# Nanobody variants against a Lactobacillus HicA family toxin

The target is a type II toxin-antitoxin system HicA family toxin from Lactobacillus, or possibly one domain of it.

Target sequence: MPMVQYIALDLVKRLKSLGFVEVNIVGDHHIYKNMVNGKRVSVPYCKRKDTLPVGTAHQILRIIKECEKE

Starting nanobody, numbered sequentially along the chain: QVQLVESGGGLVQPGGSLRLSCVASGFTYDPDYIYNMGWFRQAPGKEREGLSRINLDDYGTTSYSDSVKGRFTISRDNAKNTVYLQMNSLKPEDTAVYYCARLDTSYYGDDAIFYWGQGTQVTVSS

A model of the two together, with the target as the first chain:
Amino acid sequence: MPMVQYIALDLVKRLKSLGFVEVNIVGDHHIYKNMVNGKRVSVPYCKRKDTLPVGTAHQILRIIKECEKE
Amino acid sequence: QVQLVESGGGLVQPGGSLRLSCVASGFTYDPDYIYNMGWFRQAPGKEREGLSRINLDDYGTTSYSDSVKGRFTISRDNAKNTVYLQMNSLKPEDTAVYYCARLDTSYYGDDAIFYWGQGTQVTVSS
Repeated sequence: MPMVQYIALDLVKRLKSLGFVEVNIVGDHHIYKNMVNGKRVSVPYCKRKDTLPVGTAHQILRIIKECEKE
Repeated sequence: QVQLVESGGGLVQPGGSLRLSCVASGFTYDPDYIYNMGWFRQAPGKEREGLSRINLDDYGTTSYSDSVKGRFTISRDNAKNTVYLQMNSLKPEDTAVYYCARLDTSYYGDDAIFYWGQGTQVTVSS
């Protein structure tokens, strides 16, 4: 089975497409907020091309998929 | 000159409908940017509230706040650079100034630029 890599930039691009904007940075955690529904997502990266742990990526993807169904 | 111009506001009875329009002009297209347009409202004494957004790419994804989900529908006509808000089943609580907004965000950078229209009044009253 091929290993899935989740790159922070790819998830951030999807968040931006849904109307999320970076509103804060705490350490390496970039806080994005949806400007319509107020949902918040934390994306941990130092560089946008950093890979994310699979569990973290799945948490972010769950929020993305919820917003995409609306 | 970059401009967002709302129209379609007015007085309507409870249970009625209105369709708001927002025409965008003066914007240039940059493929390194992500474009969203949307609607906000502000009632007297309250904070500005997000209602809906639509992405301007080929997929046109939408989002709604819980307060309007099921009653309001956002749509677009890219050929006319126009975004619409169809408002059905209006309630007195929907009385507010409605603002068109546009959010331009950089694909690869940190830029986020908000543009606001001047607003159009919607009044829902008997």

All structures and outcomes are computed, so each effect on binding is a prediction rather than a measurement.

## The surface around target Leu18 and Met35

The first mutant, R53E, alters CDR2, where Arg53 hydrogen-bonds to the backbone of target Ser17 and Leu18 and lies against Leu18 and Val36. The predicted effect is strongly negative, and the starting design remains the current lead. The mutant cannot be placed reliably on the target, plausibly because glutamate offers backbone carbonyls a negative charge instead of hydrogen-bond donors.

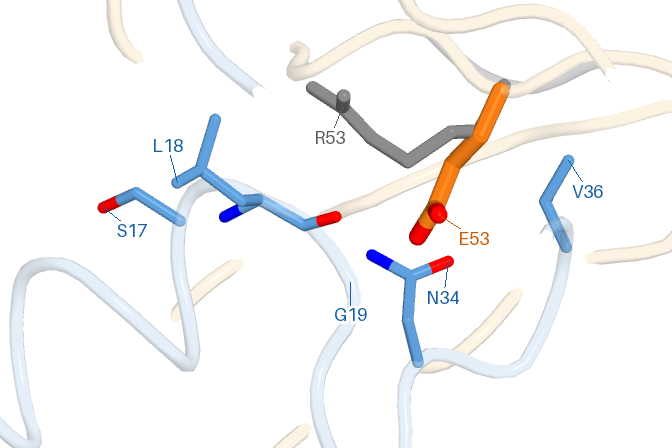
R53E is overlaid on the starting pose near target Ser17, Leu18 and Val36, with the old side chain gray, the new one orange and target residues blue. In every panel, a dashed line is a polar contact in that particular model; the description keeps to bonds found in a majority of the models.

F114W enlarges a CDR3 ring that rests on target Val21 and Met35. The predicted effect is positive, and this mutant becomes the current lead. Trp114 keeps only the Met35 contact, while binder Arg53 also reaches Met35 and binder Tyr108 leaves target Lys13. The broader indole may help enclose the flexible, hydrophobic methionine.

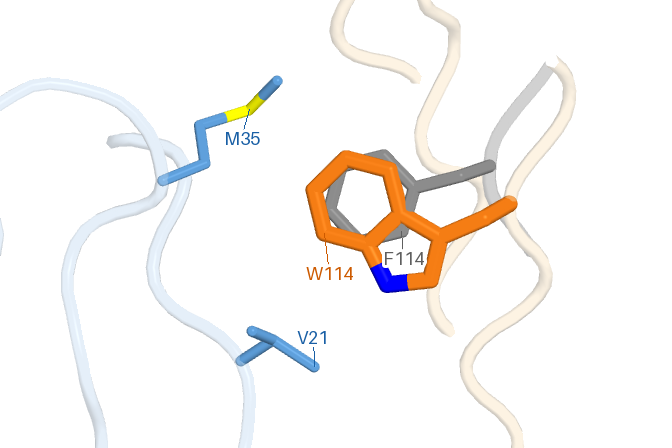
F114W is shown with target Val21 and Met35.

## Contacts along target Lys16, Ser17 and Leu18

G109N adds a side chain to Gly109 in CDR3, whose backbone hydrogen-bonds to target Lys16. The predicted effect is neutral, and the change is not kept. The backbone bond persists, binder Asp110 gains contacts with target Glu22 and Tyr32, and binder Tyr108 loses target Leu9. These shifts may offset one another.

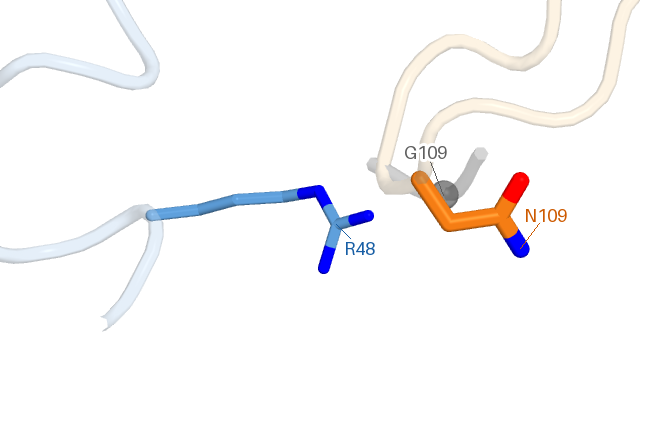
G109N is shown beside target Arg48.

In CDR1, Asn36 hydrogen-bonds to the backbone of target Lys16, and N36I makes this position hydrophobic. Here the predicted effect is negative. Ile36 only grazes target Lys16, Ser17 and Gly19, and binder Arg53 and Leu103 both lose target Met35. Isoleucine apparently gives up the hydrogen bond without useful packing in return.

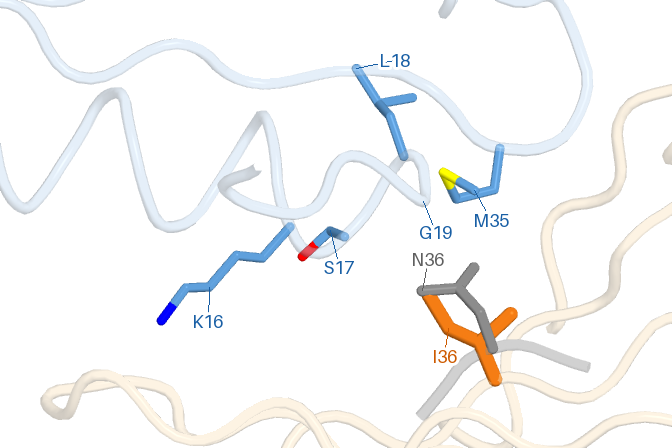
N36I appears with target Lys16, Ser17, Gly19 and Met35.

G109T places threonine at the glycine whose backbone bonds to target Lys16. With a positive predicted effect, it joins F114W in the current lead. The bond remains, binder Thr105 gains target Val21, and binder Tyr108 again loses target Leu9. Since asparagine brings no benefit, the gain may come from threonine's β-branch restricting the loop's shape.

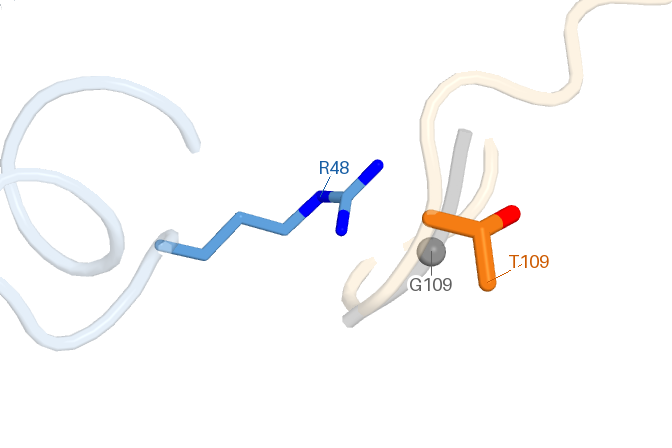
G109T is shown beside target Arg48.

R53H replaces the arginine that bonds to the backbone of target Ser17 and Leu18 and now spans Leu18, Met35 and Val36. The predicted effect is large and negative. His53 retains only the Ser17 bond and the Leu18 packing, and binder Thr105 loses target Val21. Histidine is probably too short to cover the whole patch.

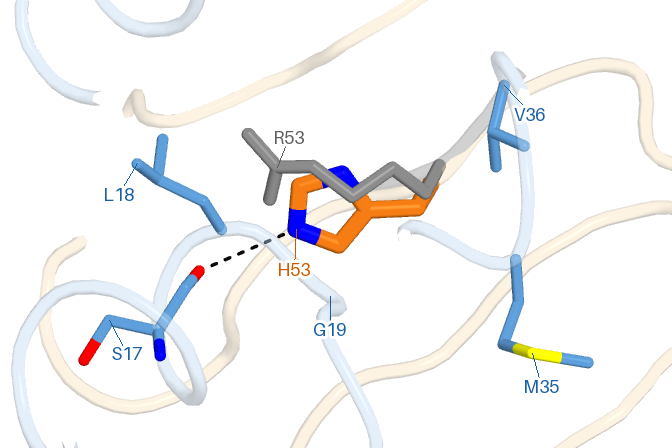
R53H appears with target Ser17, Leu18, Met35 and Val36.

N36S+R53Q shortens both Asn36, which bonds to the backbone of target Lys16, and Arg53, which engages target Ser17, Leu18, Met35 and Val36. The pair has a strongly negative predicted effect. Ser36 makes no lasting contact, Gln53 touches only Val36, and binder Leu103 and Thr105 lose packing. Both new side chains seem to lack reach, though their contributions cannot be separated.

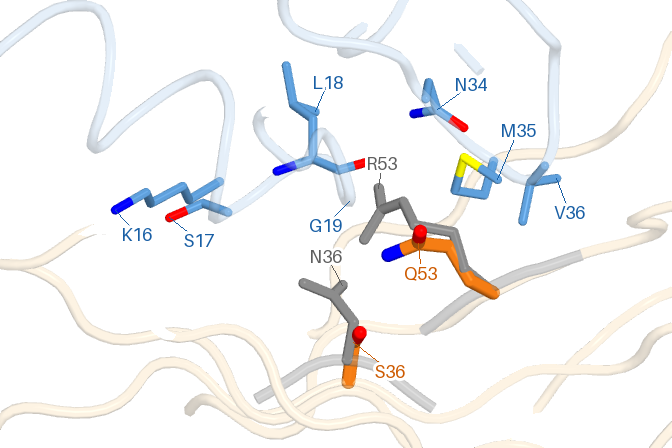
N36S+R53Q is shown with target Lys16 to Gly19, Met35 and Val36.

T61S removes a methyl group from Thr61, a CDR2 residue in glancing contact with target Ser17 and Leu18. The predicted effect is neutral, and threonine stays. Ser61 brushes the same residues, suggesting that the methyl contributes little.

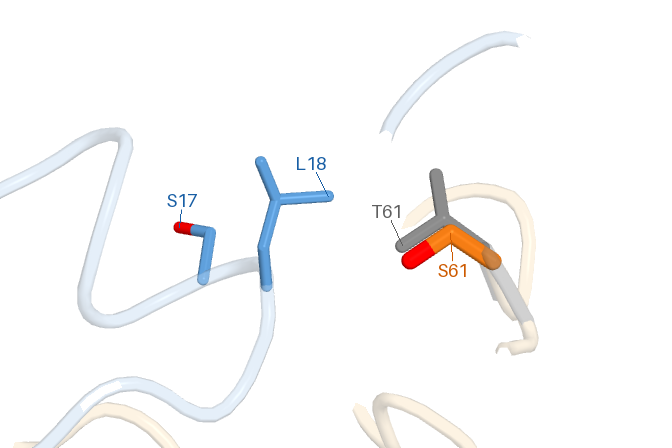
T61S appears beside target Ser17 and Leu18.

N36E puts a longer, acidic side chain in place of the amide that bonds to the backbone of target Lys16. Its predicted effect is strongly negative. No dependable bound arrangement emerges, but a carboxylate cannot donate a hydrogen bond and would probably be costly to bury near backbone oxygens.

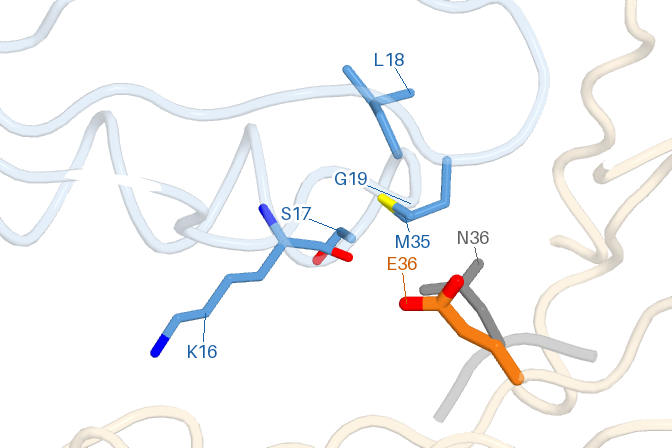
N36E is shown with target Lys16 to Gly19 and Met35.

## The helix face at target Lys13 and Lys16

Y107F removes the hydroxyl from a CDR3 tyrosine that leans on target Lys13. The predicted effect is negative. Phe107 still meets Lys13, so the contacts do not explain the loss.

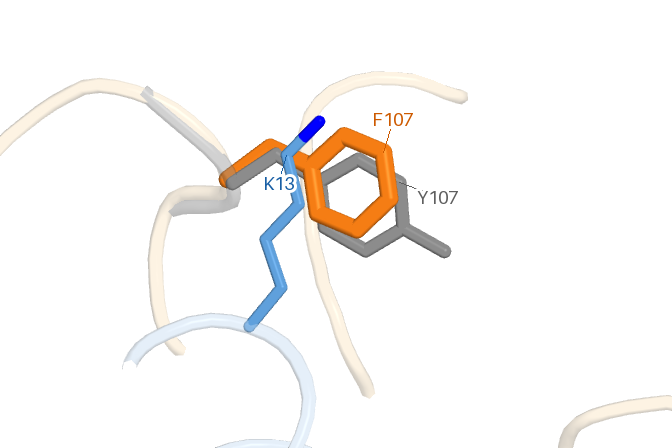
Y107F appears with target Lys13.

The neighbouring binder residue, Ser106, bonds through its backbone to target Lys16, and S106D gives it a charge. This too has a negative predicted effect. Asp106 keeps the bond but forms no salt bridge with the lysine, and binder Thr105 loses target Val21. Aspartate may disturb the way the loop sits.

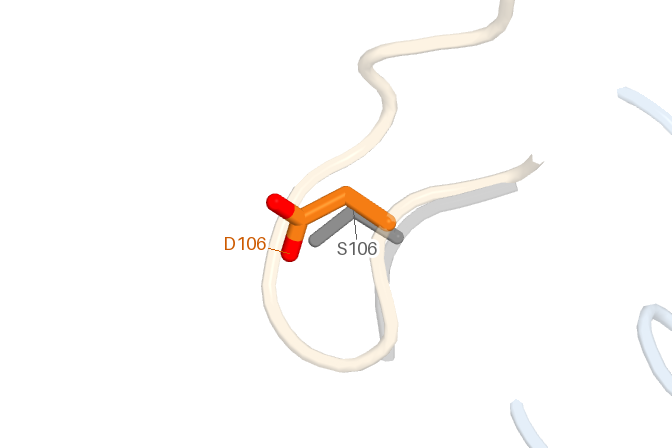
S106D is shown with no target residue near enough to be drawn.

N55G+Y107I removes a CDR2 side chain that hydrogen-bonds to the backbone of target Ser17 and replaces the ring lying on target Lys13. The predicted effect is positive, and both changes enter the current lead. Gly55 has no stable contact, Ile107 holds Lys13, and binder Tyr108 regains target Leu9 while losing a backbone bond to target Arg48. Binder Arg53 also loses its bond to target Leu18, and binder Thr105 its contact with target Val21. A better fit along the helix may outweigh these losses, but neither change can be credited alone.

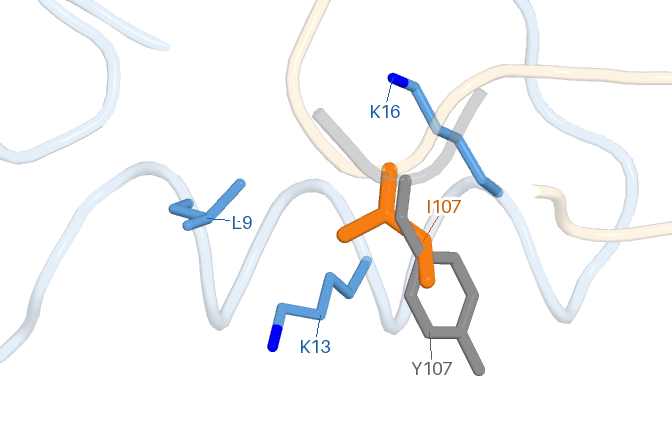
Y107I is shown with target Leu9, Lys13 and Lys16.

## The end of the target helix and the strand at Glu22

R53Q+T105V alters Arg53, now bonded to target Ser17 and lying across Leu18, Met35 and Val36, together with Thr105, which touches target Lys16 from CDR3. The predicted effect is negative. Gln53 bonds to the Leu18 backbone and touches Leu18 and Val36, while Val105 keeps Lys16. Despite some new contacts elsewhere, target Met35 loses binder positions 40, 53 and 103. Uncovering the methionine is a plausible cause, although neither change is isolated.

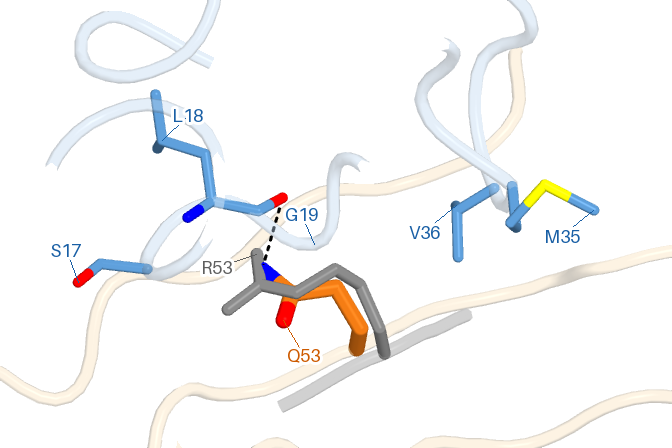
R53Q appears with target Ser17, Leu18, Met35 and Val36.

N36H introduces a ring where Asn36 bonds to the backbone of target Lys16. The mutant's predicted effect is negative. His36 preserves the bond and adds packing against target Ser17, Gly19 and Met35, while the hydrogen bond from binder Arg53 moves from target Ser17 to Leu18. The ring may crowd a site that suits a small amide.

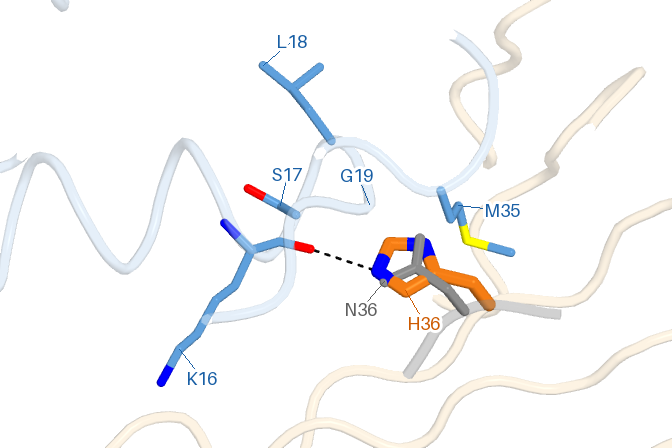
N36H is shown with target Lys16, Ser17, Gly19 and Met35.

T61N exchanges the threonine that skims target Ser17 and Leu18 for asparagine. The predicted effect is neutral, leaving the current lead as it is. Asn61 settles against Leu18, and binder Arg53 and Thr62 gain bonds to the backbone of target Leu18 and Glu70, respectively. Why these additions bring no benefit is unclear.

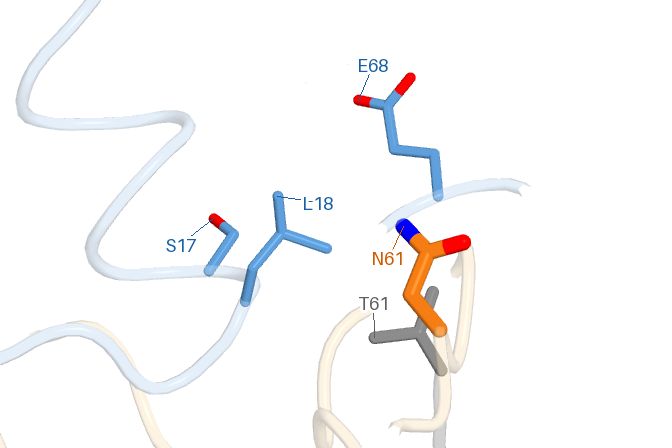
T61N appears with target Ser17, Leu18 and Glu68.

D110R reverses the charge of Asp110, a CDR3 residue close to the similarly acidic target Glu22. Again the predicted effect is neutral, and aspartate stays. Arg110 lies against target Glu22 and Ile25. Relief of one repulsion may be offset by another with target Arg48, which forms a salt bridge with Asp110 in the starting design.

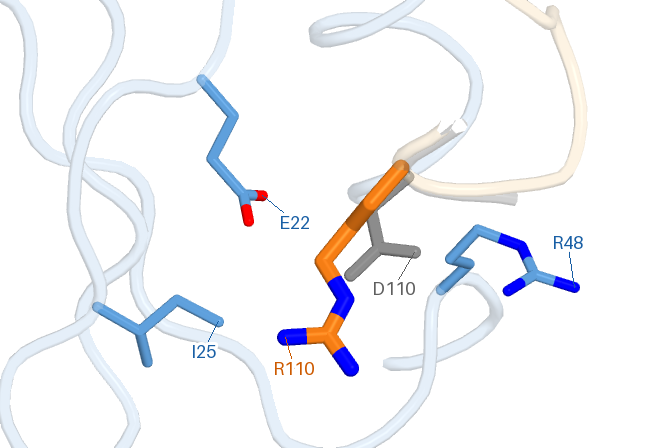
D110R is shown with target Glu22, Ile25 and Arg48.

N36Y substitutes a large aromatic side chain for the asparagine bonded to the backbone of target Lys16. A strongly negative predicted effect follows. The complex cannot be modelled with confidence, and the likeliest reading, in line with histidine, is that the site has too little room.

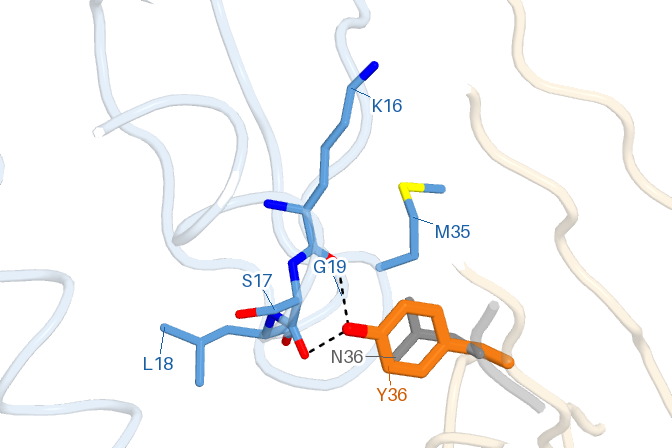
N36Y appears with target Lys16 to Gly19 and Met35.

D110Y replaces the acid near target Glu22 with an uncharged ring. The predicted effect is negative. Tyr110 scarcely reaches Glu22, although binder Arg53 and Tyr108 regain hydrogen bonds to target Leu18 and Arg48, respectively. Removing the like charge is evidently not enough, perhaps because the rigid ring finds little surface to rest on.

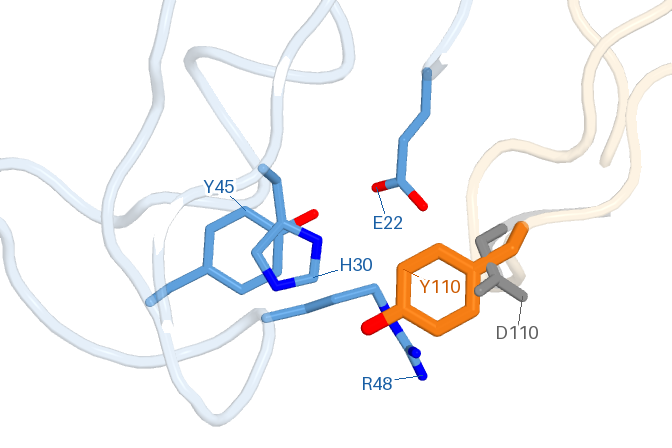
D110Y is shown with target Glu22, His30, Tyr45 and Arg48.

T109P puts proline where the backbone of Thr109 bonds to target Lys16. Its predicted effect is negative. Pro109 has no persistent target contact, binder Asp110 forms a salt bridge with Lys16, and target Leu9 passes from binder Tyr108 to Ile107. Proline probably bends the loop away from the backbone bond that glycine, asparagine and threonine all allow.

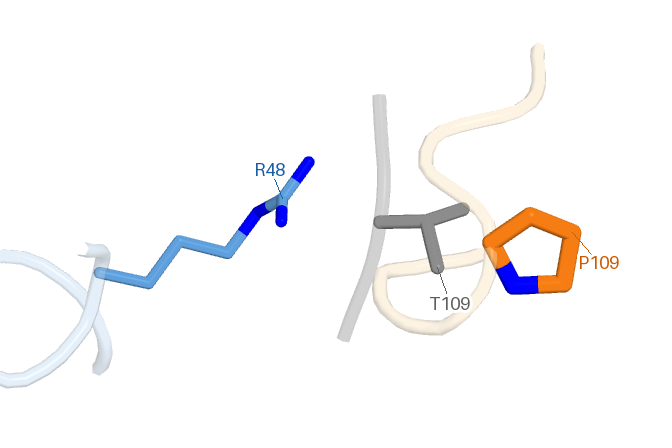
T109P appears beside target Arg48.

## The interface as a whole

The best design of the series carries N55G+Y107I+G109T+F114W. Relative to the start, the predicted effect is strongly positive, and the interface is modelled with moderate confidence.

Its sequence is: QVQLVESGGGLVQPGGSLRLSCVASGFTYDPDYIYNMGWFRQAPGKEREGLSRIGLDDYGTTSYSDSVKGRFTISRDNAKNTVYLQMNSLKPEDTAVYYCARLDTSIYTDDAIWYWGQGTQVTVSS

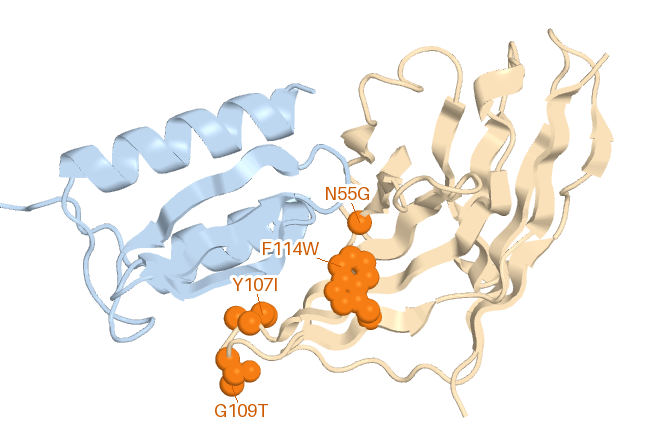
The final complex is shown with the target pale blue, the binder pale orange and the side chains that differ from the start as orange spheres.

The predictions favor a binder that hydrogen-bonds to the backbone at the end of the target helix and surrounds target Met35. Binder position 36 calls for a compact hydrogen-bond donor, with asparagine ahead of every shorter, hydrophobic, acidic or aromatic replacement tried. Position 53 calls for arginine, long enough to bond to target Ser17 while covering Leu18, Met35 and Val36. Tryptophan is preferred to phenylalanine at 114, where it joins binder Phe40 and Leu103 around the methionine.

In CDR3, the predictions favor backbone bonds from positions 106 and 109 to target Lys16, with serine at 106 and threonine at 109. Binder Ile107 and Tyr108 cover target Lys13 and Leu9, although Ile107 is supported only in combination with Gly55. Position 61 tolerates small polar residues, and 110 accepts aspartate or arginine. The changes most clearly disfavored are an acid at 36 or 53, tyrosine at 36 and histidine at 53. Aspartate at 106, phenylalanine at 107, proline at 109 and tyrosine at 110 are also predicted to weaken binding.